# Shaping a minibinder against a ParE-like toxin

The starting design is a 65-residue minibinder that lays a strand alongside a strand of its target and rests a helix on the neighbouring surface. The target is a ParE-like toxin domain protein from a type II toxin-antitoxin system of Bacillota. All structures and effects on binding described here come from computation, not from experiment.

Target sequence: MMYKAVLLPRAEKQLRKLKDRGLIQEFRECLREICEQPSRKSKVGDLQGVWAHGFSYRGVSYRVAYFLDREKQTVYVIGLGSHEGFWEEIKRYLK

Starting design: MKKIKKLAKKFHKLYEKALKKYPDKEELIESAKYPRLDDDNNTLYFLDEDSDDETDAVLVVKPPA

Backbone model:
Amino acid sequence: MMYKAVLLPRAEKQLRKLKDRGLIQEFRECLREICEQPSRKSKVGDLQGVWAHGFSYRGVSYRVAYFLDREKQTVYVIGLGSHEGFWEEIKRYLK
Amino acid sequence: MKKIKKLAKKFHKLYEKALKKYPDKEELIESAKYPRLDDDNNTLYFLDEDSDDETDAVLVVKPPA
Repeated sequence: MMYKAVLLPRAEKQLRKLKDRGLIQEFRECLREICEQPSRKSKVGDLQGVWAHGFSYRGVSYRVAYFLDREKQTVYVIGLGSHEGFWEEIKRYLK
Repeated sequence: MKKIKKLAKKFHKLYEKALKKYPDKEELIESAKYPRLDDDNNTLYFLDEDSDDETDAVLVVKPPA
């Protein structure tokens, strides 16, 4: 049974700013993979309840951070990032 | 995770309103893969499952005025 992915405001704003169709396609594929097996991806050790799944596009490594709600079978997508400090930004956003 | 819980509650409140406001579109709302929460506009967007344009919204739901 597949999960539903909800793009939270930070992730929604990031999607609106993406202008590379190939990157958007990889992001959507990453979301599909998350929804198929959300508890089988990498857990972020220092962020309680936050998970991560990644992909590479044109030599850049991207990561998608999300929160998992098993009871509602829902993945809440927090953000997408490719740079150092991505997790610091996520931590500040979640404060 | 107070911020995530607050946003999740807001999403589910808007989702329930969408189902109530658009009963003739229940199948579209329930089948949407990636509903998007635009907190700045208090808006929920649902995209067609097969849409190739990631910026297109099939259905837009706003809170009551």

In the binder's strand, K33, P35 and L37 form backbone hydrogen bonds with target A5 and L7, while R36 makes a salt bridge with target E12. In its first helix, I4 sits against target F67, I78 and L94, and F11 covers target V6. Binder loops add salt bridges, from D40 to target K13 and from E54 to target R28.

## The paired strand and nearby loops

What does L37Y do, placing an aromatic ring in the binder's strand?

Prediction: Affinity is predicted to be lower, so the start remains the working design. Like leucine, tyrosine bonds to the backbone of target L7 and touches target P9. Elsewhere, binder L7 leaves target L8 and binder E54 leaves target I24, while binder D52 gains a salt bridge with target R21. The contacts at position 37 itself do not explain the drop.

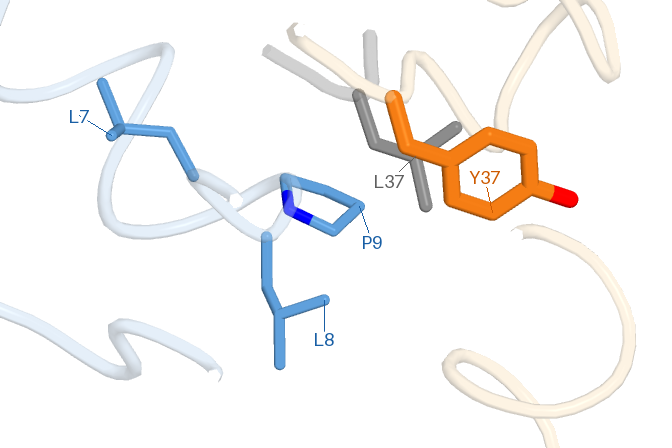
L37Y beside target L7, L8 and P9, with the old side chain gray, the new one orange and target residues blue. Each close-up shows one of several predicted models, with close polar atoms joined by dashes; the text follows the consensus of the predictions, so the two can differ.

Does removing a charge from a binder loop, with E49N, make a difference?

Prediction: Predicted affinity is about the same, and the mutation is not kept. Neither glutamate nor asparagine has a lasting contact with the target, which probably leaves the charge little to influence.

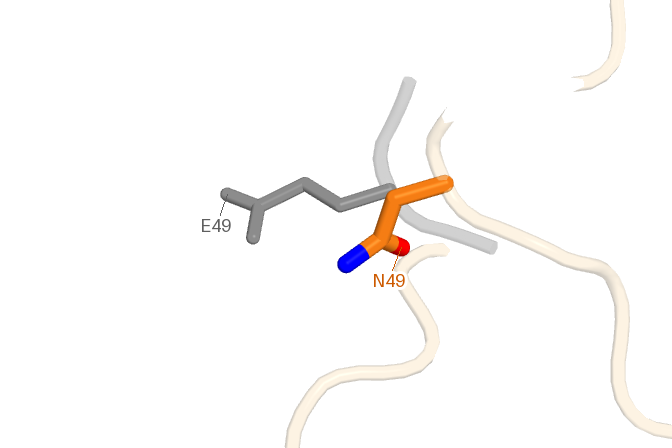
E49N, with no target residue near enough to be drawn.

How does a flexible side chain fare in the strand, with L37M?

Prediction: This candidate is roughly level in predicted affinity, and leucine stays. Methionine keeps the backbone pairing with target L7 but no longer rests on target P9, and binder E54 loses its contacts with target I24 and R28. Since tyrosine touches P9 and does worse, that contact alone seems not to decide the outcome.

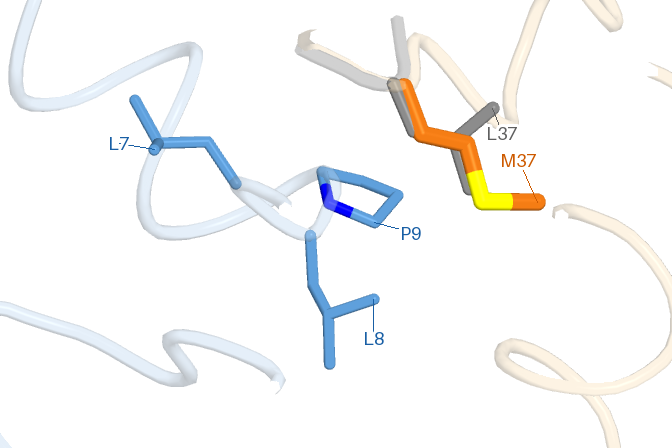
L37M with target L7, L8 and P9.

What if the strand's proline becomes glutamine, P35Q?

Prediction: Predicted affinity is lower. Proline lies against target K4 and pairs with the backbone of target L7. Glutamine has the backbone NH that proline lacks and adds a hydrogen bond to target A5, but it gives up the K4 packing. Binder A32 also loses its bond to K4, and binder L37 its contact with target P9. These losses may outweigh the added pairing.

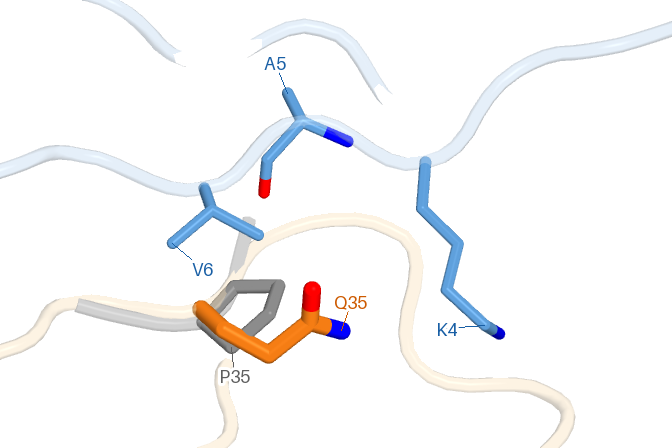
P35Q with target K4, A5 and V6.

Just past the strand, what comes of D39F?

Prediction: The candidate has lower predicted affinity. Aspartate rests against target P9, whereas the phenylalanine variant cannot be placed reliably on the target. Aspartate often suits tight turns, so the loop may be disturbed, but there are no trustworthy new contacts to support that idea.

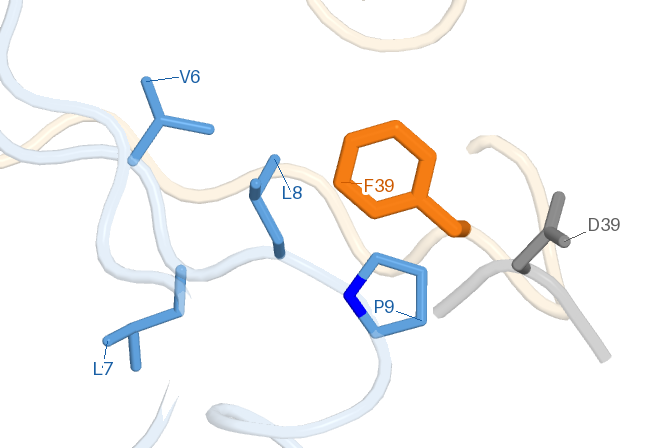
D39F with target V6, L7, L8 and P9.

## The start of the first helix

What happens when K3T shortens a side chain in the binder's helix?

Prediction: Computed affinity falls. Lysine lies along target Y93 and hydrogen bonds to its backbone; threonine bonds to the backbone of target K95 instead. Binder L7 picks up contact with Y93, while binder E54 loses its packing on target I24 and its salt bridge with target R28. Threonine's shorter reach and weaker preference for helices may both contribute.

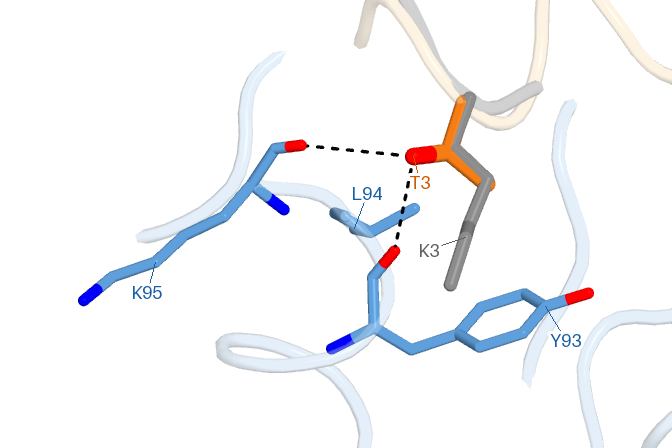
K3T with target Y93, L94 and K95.

And a ring at the binder's very tip, M1Y?

Prediction: Expected affinity is essentially unchanged, so methionine stays. Either side chain covers target F67 and L94, suggesting that this hydrophobic patch accepts more than one shape. Binder K3 loses its hydrogen bond to target Y93 with no evident net cost.

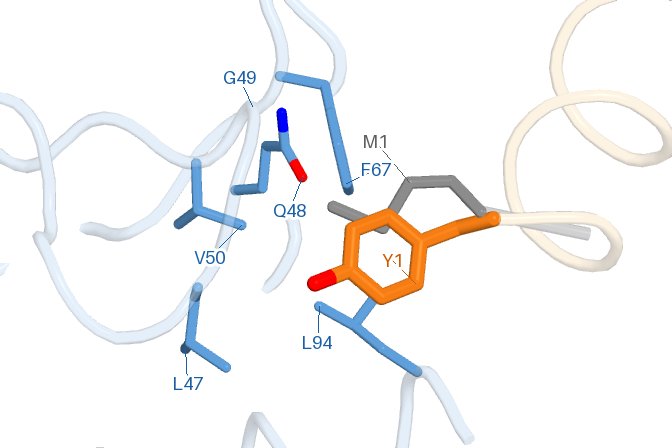
M1Y among target L47, Q48, G49, V50, F67 and L94.

## The strand and the loop facing the target's helices

How does position 35 respond to a long, charged side chain, P35K?

Prediction: Modelled affinity is lower than that of the working design. Lysine pairs with the backbone of target A5 as well as L7, and trades proline's contact with target K4 for one with V6. Binder A32 loses its bond to K4. A positive charge near target K4 could be unwelcome, although the neutral glutamine also does poorly.

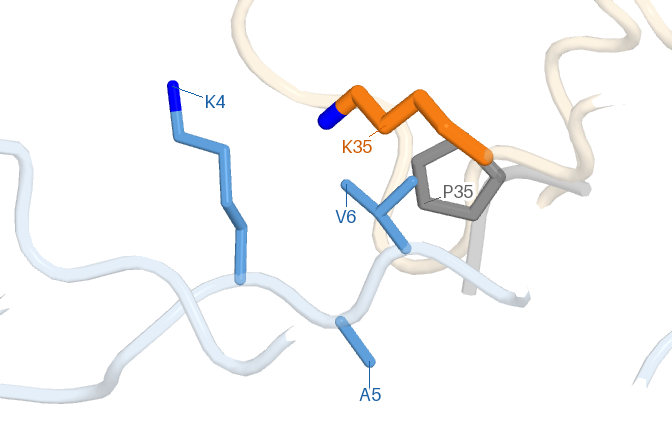
P35K with target K4, A5 and V6.

What follows when D52L turns an acidic loop residue into a hydrophobic one?

Prediction: Predicted affinity is higher, and this candidate becomes the working design. Aspartate has no consistent partner, but leucine settles against target L15, R28 and L31. The target's leucines and the aliphatic stem of its arginine offer a greasy surface, and burying it is the likely source of the gain. Binder E54 shifts toward target E12 and R16, giving up its salt bridge with R28.

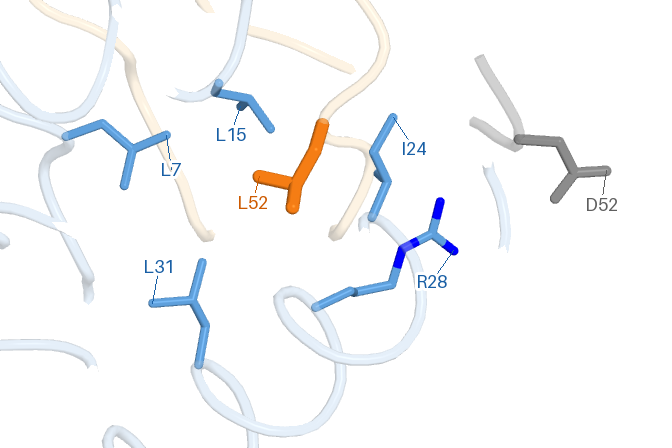
D52L with target L7, L15, I24, R28 and L31, the old binder superimposed on the new pose.

With L52 in place, what does the branched side chain of P35I do?

Prediction: Predicted affinity is much higher, and P35I joins D52L in the working design. Proline in the L52 design touches target K4 and V6. Isoleucine holds on to V6 and extends the backbone pairing from target L7 to A5. Binder L7 gains contact with target Y93, and binder Y34 and E49 make new contacts with target R28, although a few others, including binder A32's bond to K4, disappear.

Glutamine and lysine also bond to A5, and lysine touches V6, so those contacts alone cannot account for the gain. Isoleucine's beta branching plausibly steadies the strand while presenting a compact hydrophobic surface. The comparison is imperfect, because the other substitutions are made without L52.

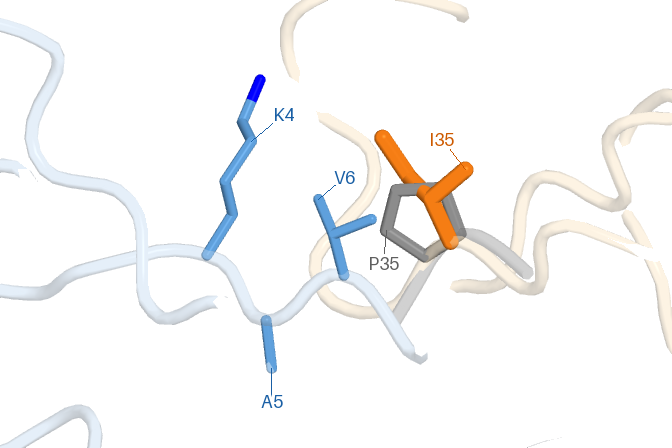
P35I with target K4, A5 and V6.

Next door, what is the effect of exchanging charge for a ring, R36Y?

Prediction: Affinity is computed to be far lower. Tyrosine lies against target L7, E12 and L15 just as arginine does, but cannot form the salt bridge with E12. Binder L7, Y34 and I35 also lose their packing on target Y93, R28 and V6, respectively. Removing a positive charge near target R16 apparently does not compensate.

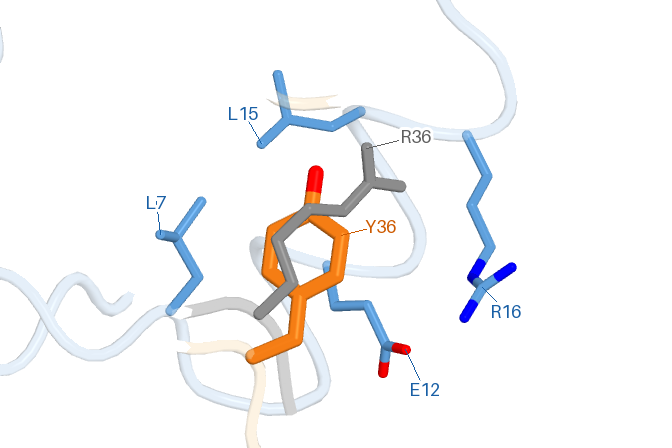
R36Y with target L7, E12, L15 and R16.

Does the choice of hydrophobic residue in the loop matter, as in L52M?

Prediction: Methionine gives lower predicted affinity, so leucine is retained. In the working design, leucine reaches target L15, F27, R28 and L31. Methionine keeps L15 and R28 and finds target L7, but misses F27 and L31. The branched end of leucine probably fills this patch better.

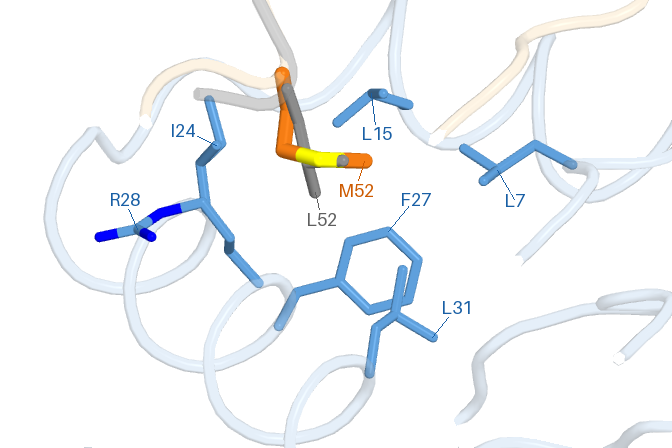
L52M among target L7, L15, I24, F27, R28 and L31.

What does trimming an acid from the end of the strand, D38A, bring?

Prediction: Expected affinity goes down. Aspartate sits near the like charge of target E12, but in the working design it also forms a salt bridge with target R16. Alanine only grazes these residues and target P9. Binder D39 comes away from P9, and binder D40 loses its salt bridge with target K13. The aspartate's attraction, and perhaps its support of the loop, seem worth the repulsion.

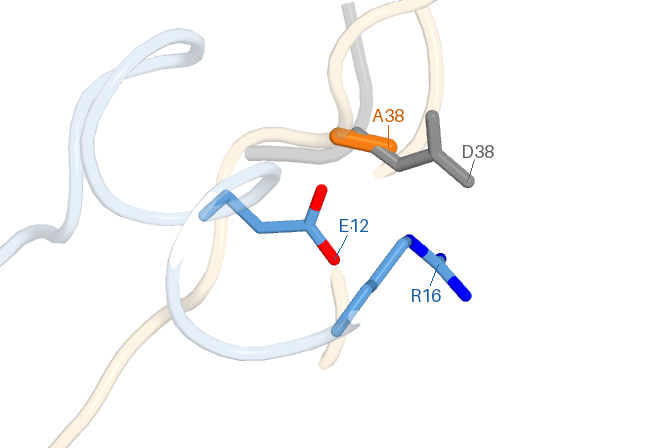
D38A with target E12 and R16.

How does a ring without a hydroxyl behave at position 36, in R36F?

Prediction: Here too, predicted affinity is much lower. Phenylalanine preserves the packing against target L7, E12 and L15, but the salt bridge with E12 is gone, as is the one between binder D38 and target R16. Tyrosine's hydroxyl is therefore unlikely to be the main problem in R36Y.

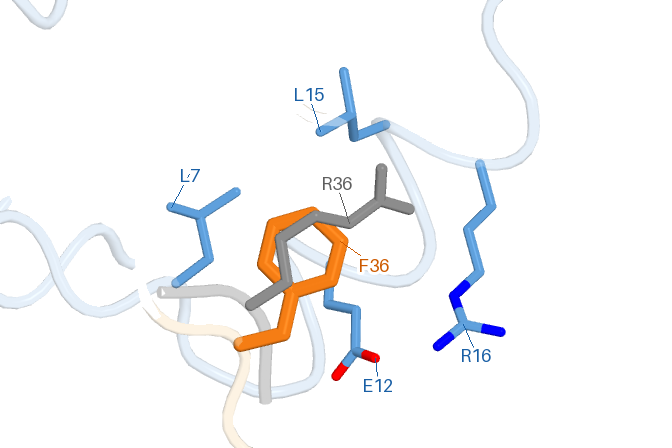
R36F with target L7, E12, L15 and R16.

What about R36M, which is flexible like arginine but neutral?

Prediction: Modelled affinity is lower, though less severely than with the rings. Methionine also touches target L7, E12 and L15 without a salt bridge. Every replacement tried here loosens binder L7 from target Y93 and removes binder Y34's packing on target R28. The pattern suggests that arginine's charge matters and that a rigid ring carries an additional cost.

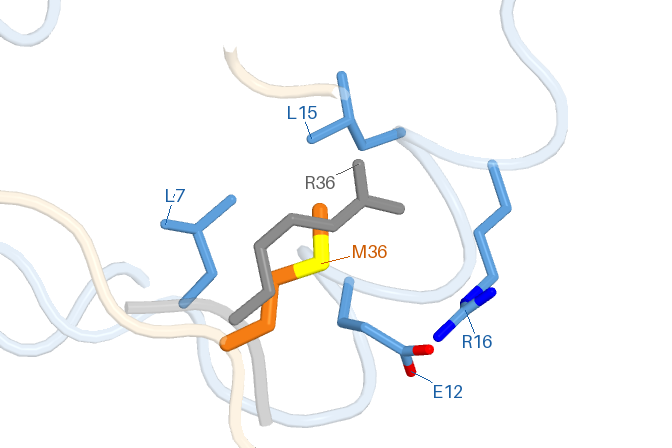
R36M with target L7, E12, L15 and R16.

Where the binder's strand begins, what does the amide of K33Q change?

Prediction: The candidate has higher predicted affinity and becomes the working design. Lysine contributes only backbone pairing with target A5. Glutamine keeps this, leans on target M2 and adds a hydrogen bond to the backbone of target Y3. An amide can both donate and accept hydrogen bonds, which likely suits the exposed edge of the target's strand.

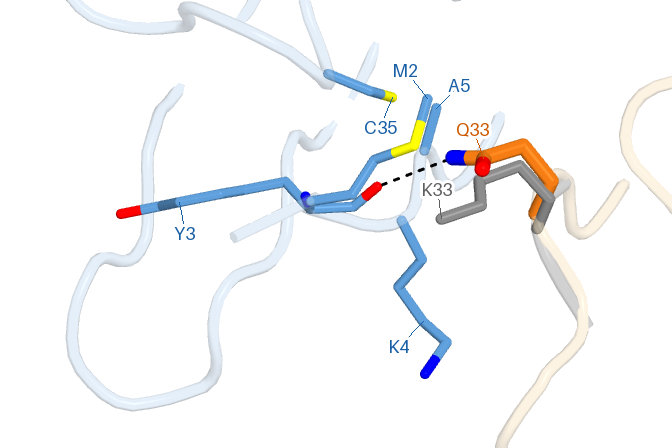
K33Q with target M2, Y3, K4, A5 and C35.

## The interface as a whole

The best design carries K33Q, P35I and D52L. Its predicted affinity is far higher than that of the start, and its interface is modelled with confidence.

Final design: MKKIKKLAKKFHKLYEKALKKYPDKEELIESAQYIRLDDDNNTLYFLDEDSLDETDAVLVVKPPA

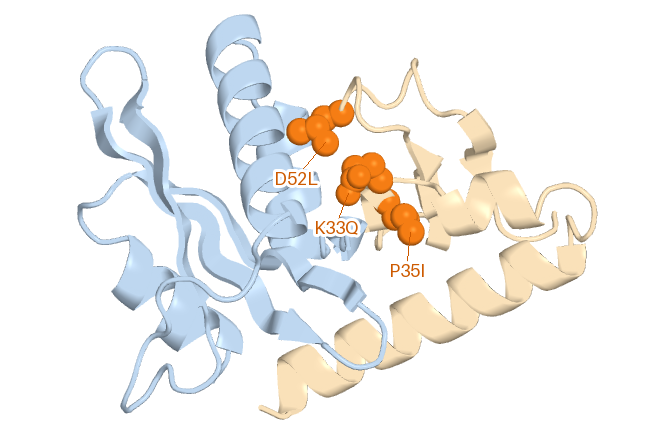
The final complex, with the target pale blue, the binder pale orange and the side chains changed by K33Q, P35I and D52L as orange spheres.

The predictions favor a binder strand paired with target A5 and L7, with glutamine at position 33 to reach the backbone of target Y3 and isoleucine at 35 against target K4 and V6. Farther along, they favor arginine at 36 opposite target E12 and aspartate at 38 opposite target R16. On one flank, leucine at loop position 52 covers target L15, F27, R28 and L31. On the other, the helix keeps a long K3 against target Y93, while binder I4, L7 and F11 supply hydrophobic contacts whose importance is untested.

Binder positions 1 and 49 tolerate the mutations tried, and 37 accepts leucine or methionine. The predictions argue against threonine at 3, glutamine or lysine at 35, alanine at 38, methionine at 52, and the aromatic residues tried at 37 and 39. Above all, they disfavor replacing the arginine at 36, especially with an aromatic ring.